Client: The target is a BEACH domain-containing protein: MQTLTDNRLDFHQKLEFVWDETFLTGKTYFQPPSNIKLEYPCMVYEPSGIENRNADNEPYRRNFRYSVKVISKSPLHPVIDRLLNFKYCTYDRHYVADGLNHDVFTIYN

The starting nanobody, numbered sequentially, is: QVQLVETGGGLVQPGGSLRLSCTASGFTLKKKAETWYRQAPGKQRELVAVISPNGDSTNYTDSVRGRFTISRDNTKNMVYLQMNSLKPEDTAVYYCNVVGNNSWGQGTQVTVSS

The predicted pose of the binder on its target:
Amino acid sequence: MQTLTDNRLDFHQKLEFVWDETFLTGKTYFQPPSNIKLEYPCMVYEPSGIENRNADNEPYRRNFRYSVKVISKSPLHPVIDRLLNFKYCTYDRHYVADGLNHDVFTIYN
Amino acid sequence: QVQLVETGGGLVQPGGSLRLSCTASGFTLKKKAETWYRQAPGKQRELVAVISPNGDSTNYTDSVRGRFTISRDNTKNMVYLQMNSLKPEDTAVYYCNVVGNNSWGQGTQVTVSS
């Protein structure tokens, strides 16, 4: 049975692997405090829900939901394409703030 | 299983316009983001545009921003790519996809040549 902490650490490594695949330097932040100066490009993520299915007399799988934001100077940074290939991914929105592109995803792990 | 059919490609002169269409069949995917990619000869397939599930948010690669517009009609399960001010470097096979799907259609050829 996978705990929330085990699932988050597994997901963090999957996001780190996305940087490795692109040969690009980027940072992955879990729920950074608002006073932290982010380095760009980066991915920022946070848990956004847990879905459990009740299963009579059987273990059930937890579905851990994360909100993931890609922040970069590039309008379609290469990691966006890589995240779109995650099996349980949806693309929520794009916006610009402080001259930076933000692309927001919902990903289950 | 999702099947993707791209249409609307053709031969156009530089500065011309084309409108590509994409249907997804075999399953209704009204809650999924959709994409357009393109692949020029000898090059890797590249993401061109993405649209959110309800159509209210889009993003584009720099080379097409301001010239291409992705849109969707969820009542018809259709996604479109309006391509204006076409350039020879836009020559490619164009593919649509649904986010999370790893199967591809045949694509539609766009050729921009004087």

Consultant: Every structure here, and every gain, loss or unchanged result, is computed rather than measured.

Client: What do T58W and N59Y in CDR2 do?

Consultant: The candidate ranks far lower, with no reliable placement. Binder Asn59 originally touches target Leu76 and His94 and hydrogen-bonds to Asp103, while Thr58 grazes His94. Two large aromatics may crowd this patch.

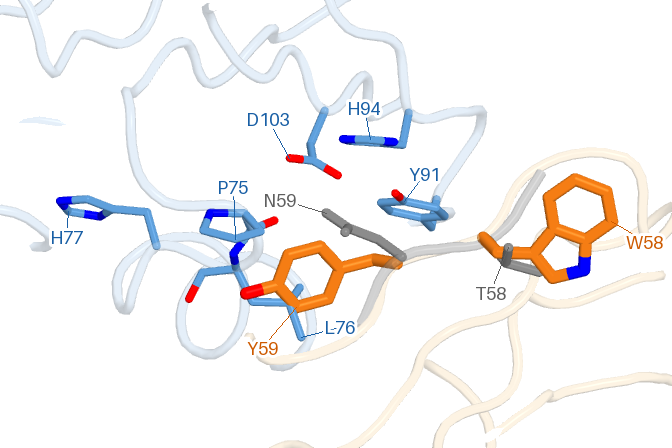
T58W and N59Y overlaid on the earlier pose near target His94 and Asp103, with old side chains gray, new ones orange and target residues blue. Only one of the repeated predictions is pictured each time, with dashes for its possible hydrogen bonds; the text follows the consensus of the predictions, so the two can differ.

Client: And T35S in CDR1, with V99P and G100A in CDR3?

Consultant: A large predicted loss, leaving the pose uncertain. All three original residues meet target Leu84: Thr35 lightly, Val99 alongside target Cys89, and Gly100 through a backbone hydrogen bond. No single substitution can be blamed.

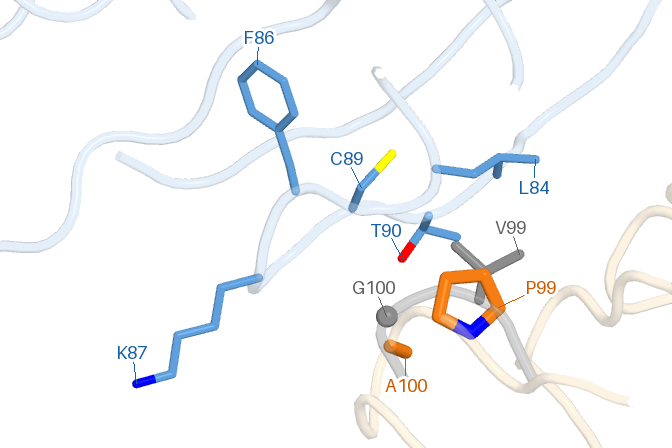
V99P and G100A beside target Leu84 and Cys89.

Client: How about V50R and S52T in CDR2, plus G100R?

Consultant: It ranks far lower and finds no dependable pose. Binder Val50 rests against target Tyr91, which Ser52 brushes. Long, charged arginines plausibly suit neither that ring nor Gly100's spot by target Leu84.

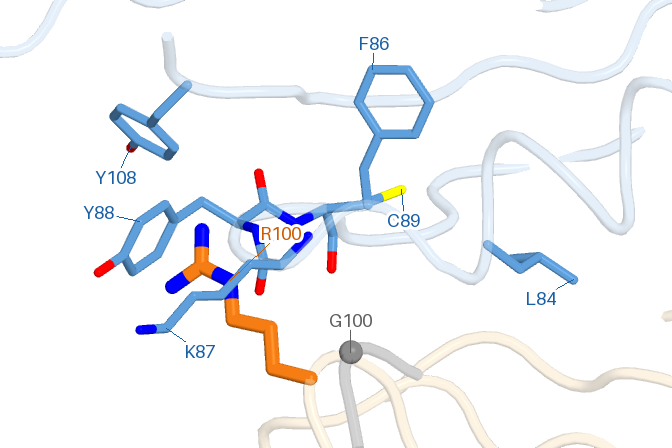
G100R overlaid on the earlier pose near target Leu84 and Lys87.

Client: What about K31N in CDR1 with V50I?

Consultant: The modelled interface improves, making this the current lead. Binder Ile50 keeps target Tyr91 and reaches Leu84, while framework Thr61 gains target Leu76. Position 31 makes no lasting contact either way, so the extra hydrophobic reach is the likelier cause.

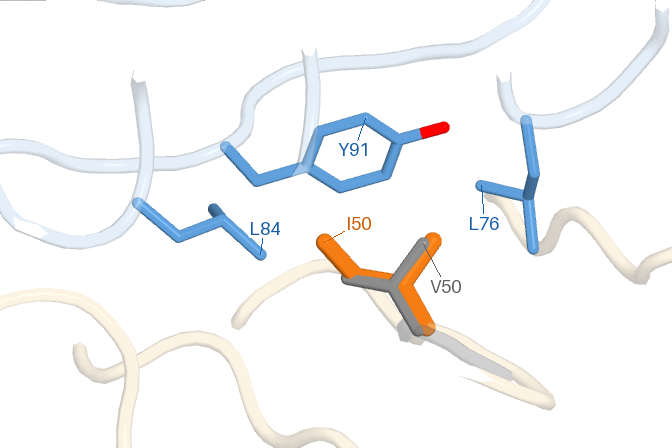
V50I among target Leu76, Leu84 and Tyr91.

Client: Then T35P with S57D in CDR2?

Consultant: The pair is expected to hurt badly. Binder Pro35 leans further against target Leu84, but Asp57 loses serine's hydrogen bond to the target His94 backbone. Though still touching target Arg93, it also meets Asp92, where like charges may repel.

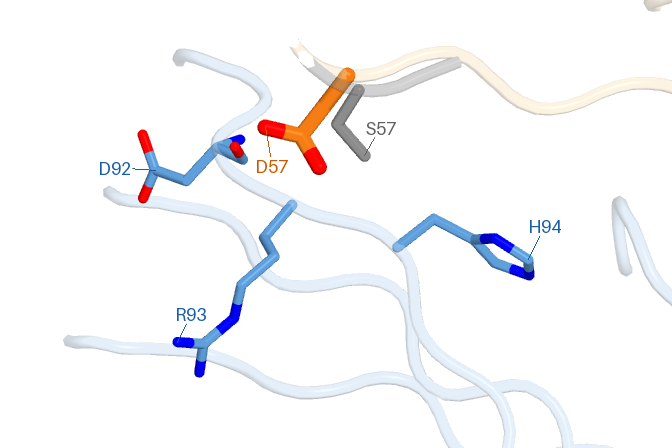
S57D beside target Asp92, Arg93 and His94.

Client: And E34N in CDR1 with V99P?

Consultant: A predicted gain, and both carry forward. Binder position 34 has no stable target contact before or after, and Pro99 keeps target Leu84 but here loses Cys89. The contacts don't explain the gain, though proline is evidently tolerated in this combination.

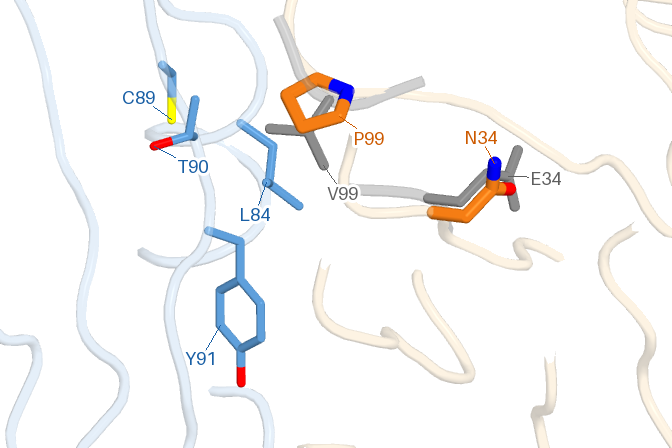
V99P and E34N near target Leu84 and Cys89.

Client: What of L29N in CDR1 with I50M?

Consultant: It ranks below the current lead. Binder Met50 adds target Ile80 and Phe105 to Leu84 and Tyr91, Asn59 gains a hydrogen bond to target His94, and position 29 stays out of contact. More contacts need not help; perhaps flexible methionine costs more to hold still.

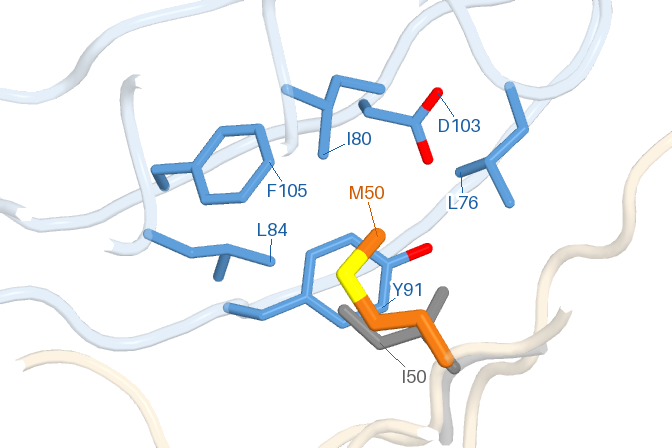
I50M among target Ile80, Leu84, Tyr91 and Phe105.

Client: And L29N with A33V in CDR1 and P53N in CDR2?

Consultant: This ranks higher and becomes the current lead. Binder Val33 gives up alanine's contact with target Tyr91, Asn53 skims Thr90 as well as Tyr91, and Asn29 stays clear. Meanwhile, binder Asn31 hydrogen-bonds to the target Lys87 backbone and Ser52 settles against Asp92. The loops may seat better, but the credit cannot be divided.

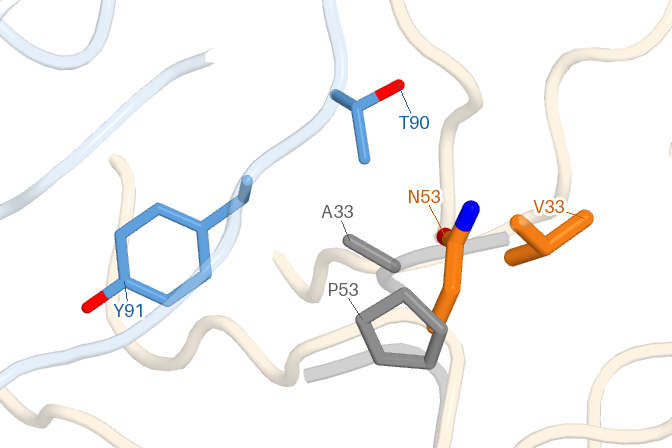
P53N and A33V near target Thr90 and Tyr91.

Client: How do S52F and N59L fare?

Consultant: Predicted binding is far worse, with no trustworthy pose. In the current lead, Asn59 hydrogen-bonds to target Asp103 and the Pro75 backbone, which leucine's side chain cannot do. Phenylalanine may also overfill Ser52's space by target Tyr91 and Asp92.

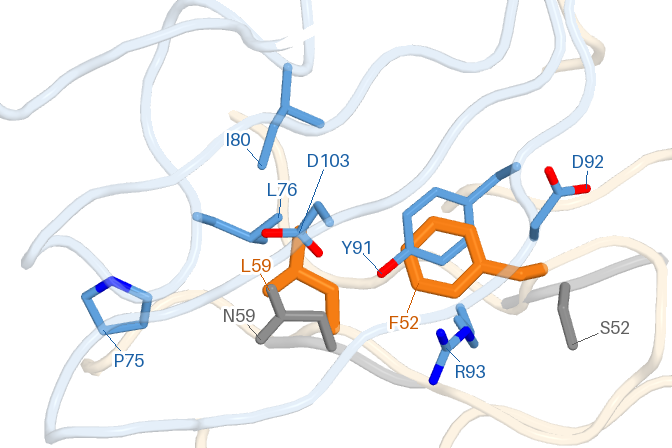
N59L and S52F overlaid on the earlier pose near target Pro75, Tyr91 and Asp103.

Client: What about N31Y with G100D?

Consultant: The modelled interface deteriorates sharply and the binder shifts. Both positions lose their hydrogen bonds, to the backbones of target Lys87 and Leu84 respectively. Binder Ser52, Thr61 and Pro99 also shed contacts, suggesting those bonds help hold the pose.

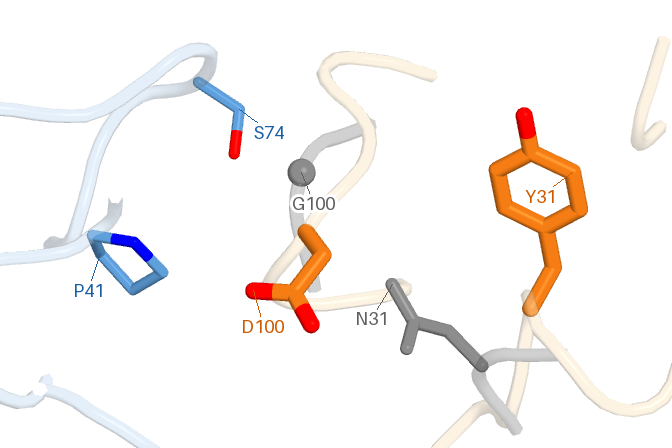
G100D and N31Y, with the old binder overlaid on the new pose and target Pro41 and Ser74 drawn.

Client: And N59V with G100N?

Consultant: A large predicted loss. Binder Val59 still touches target Leu76 and His94 but forfeits both hydrogen bonds. Asn100 keeps the backbone bond and adds target Phe86 and Lys87, yet binder Asn31, Ser52 and Thr61 lose contacts. Hydrophobic contact alone seems insufficient at 59.

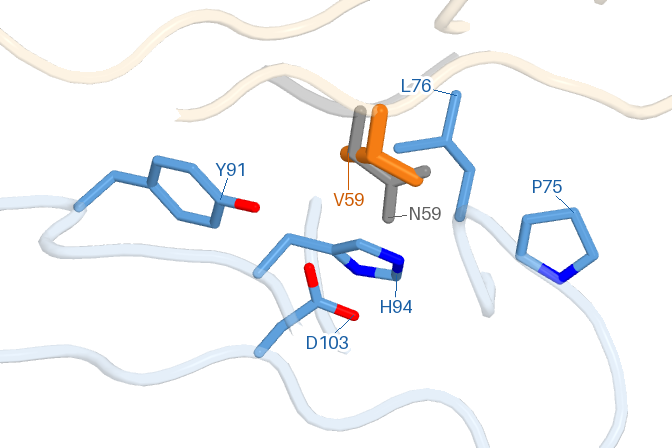
N59V near target Pro75, Leu76, His94 and Asp103.

Client: What happens with T35F, N53S and G100W?

Consultant: The candidate ranks far lower. Binder Phe35 presses on target Leu84, Ser53 grazes only Tyr91, and Trp100 keeps its backbone bond while covering Asn85 through Lys87. However, binder Asn31 and Asn59 lose their bonds to the target backbone, and Pro99 leaves Leu84. The added bulk may displace these neighbours.

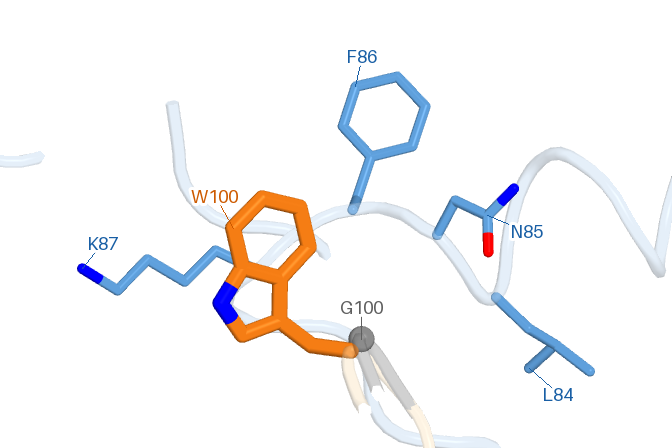
G100W beside target Leu84, Asn85, Phe86 and Lys87.

Client: And S52M with T58K?

Consultant: They are expected to hurt considerably. Binder Met52 trades target Asp92 for Arg93 and His94, while Lys58 loses threonine's faint His94 contact. Binder Ile50 and Asn53 find new contacts, but Ile50 leaves target Leu84, Ser57 leaves Arg93, and Asn31's bond disappears. The longer methionine may rearrange CDR2.

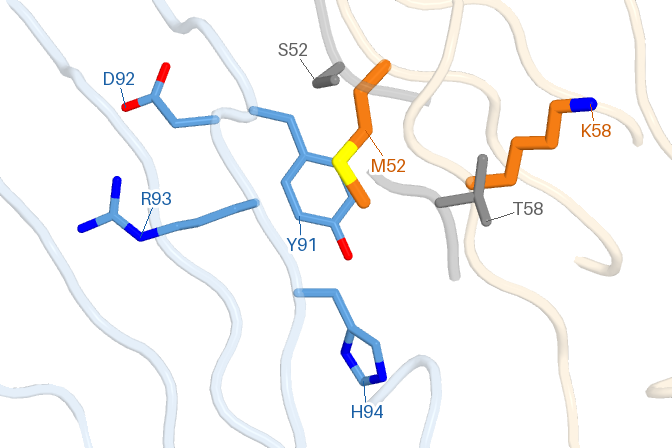
S52M and T58K near target Tyr91, Asp92, Arg93 and His94.

Client: How about N59R with G100N?

Consultant: It is predicted to bind worse. Binder Arg59 forms a salt bridge with target Asp103 and hydrogen-bonds to His94 and the Ser74 and Pro75 backbones; Asn100 keeps its bond and touches Asn85 through Lys87. Binder Asn53 and Ser57 gain contacts, but Asn31, Ser52 and Thr61 again lose theirs. The loss is smaller than with N59V and G100N, suggesting arginine suits this polar site better than valine.

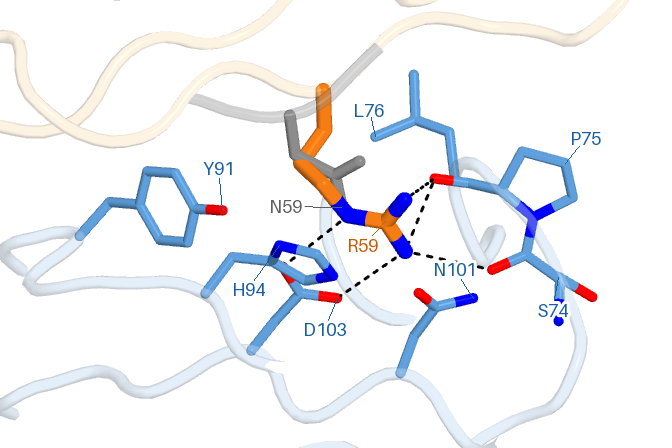
N59R among target Ser74, Pro75, His94 and Asp103.

Client: What do S52L and T58H do?

Consultant: They rank far lower, without a credible placement. Both enlarge small binder residues, Ser52 against target Tyr91 and Asp92 and Thr58 near His94, so crowding is plausible.

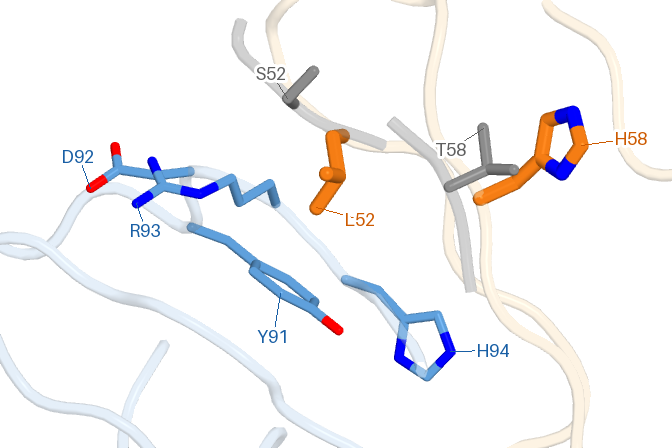
S52L and T58H near target Tyr91, Asp92 and His94.

Client: And I50H, S52N and S57T?

Consultant: A steep predicted loss, with the pose unresolved. Histidine brings polarity to binder Ile50's hydrophobic site between target Leu84 and Tyr91. Replacing both serines may also disturb the fit along target Tyr91 through His94.

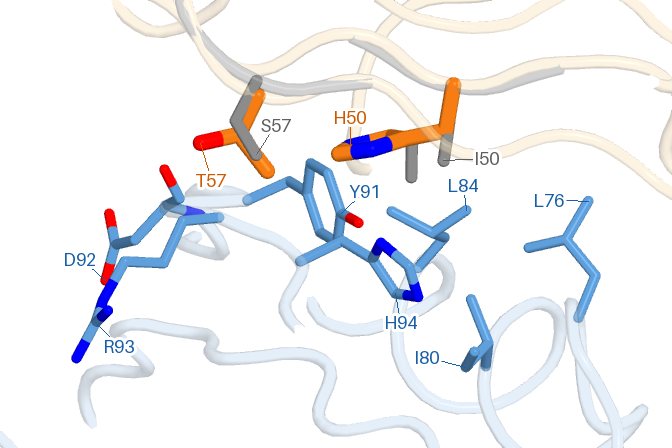
I50H and S57T overlaid on the earlier pose near target Leu84, Tyr91 and His94.

Client: What about N31D with N59D?

Consultant: The candidate ranks far lower, and its position is uncertain. Aspartate resembles asparagine in size but lacks its side-chain hydrogen-bond donor. That could cost the bonds to the target Lys87 and Pro75 backbones, while binder Asp59 would face negatively charged target Asp103.

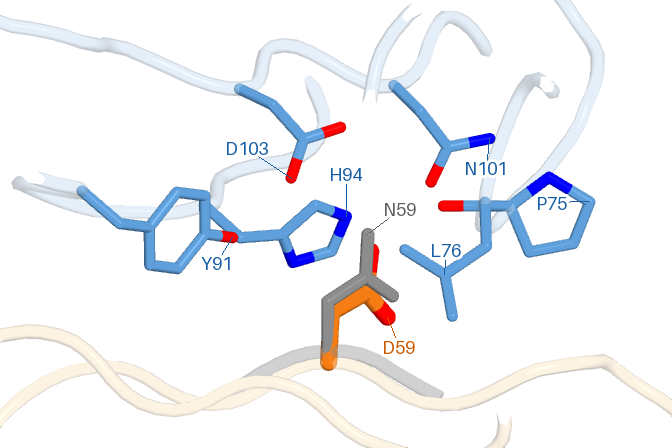
N59D overlaid on the earlier pose near target Pro75 and Asp103.

Client: Which design comes out best overall?

Consultant: The one carrying L29N, K31N, A33V, E34N, V50I, P53N and V99P. It ranks far above the start, with a confidently modelled interface. Its sequence is: QVQLVETGGGLVQPGGSLRLSCTASGFTNKNKVNTWYRQAPGKQRELVAIISNNGDSTNYTDSVRGRFTISRDNTKNMVYLQMNSLKPEDTAVYYCNVPGNNSWGQGTQVTVSS

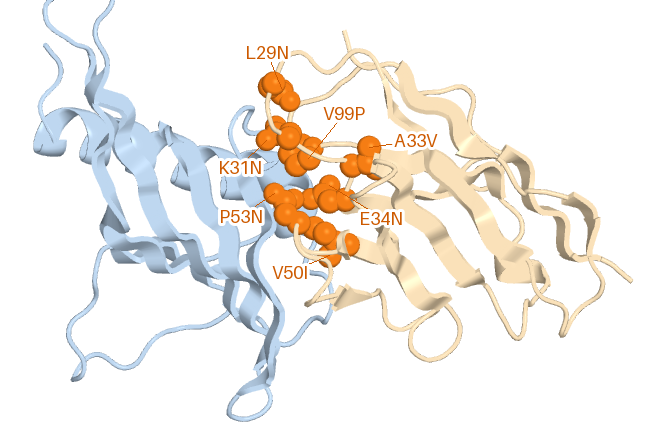
The final complex, target pale blue and binder pale orange, with side chains that differ from the start as orange spheres.

Client: So what does this target want from a binder?

Consultant: The predictions favor a compact hydrophobic centre surrounded by hydrogen bonds. Binder Ile50 meets target Leu84 and Tyr91, and Pro99 touches Leu84 and, in the final model, Cys89. The framework contributes too: Tyr37 hydrogen-bonds to target Asp81, Leu47 touches Leu76 and Asp81, Thr61 meets Leu76, and Asp62 meets Pro75.

Around that centre, they favor small or neutral polar binder residues: Asn31 bonding to the target Lys87 backbone, Ser52 against Tyr91 and Asp92, Ser57 bonding to the His94 backbone, Asn59 linking Pro75 and Asp103, and Gly100 pairing backbones with Leu84.

They disfavor larger side chains at binder positions 52, 58 and 100, polar ones at 50, hydrophobic ones at 59, and acids facing target Asp92 or Asp103. These substitutions all come in combinations, so each preference is an inference. Extra contacts at one position are not expected to help when established ones are lost elsewhere.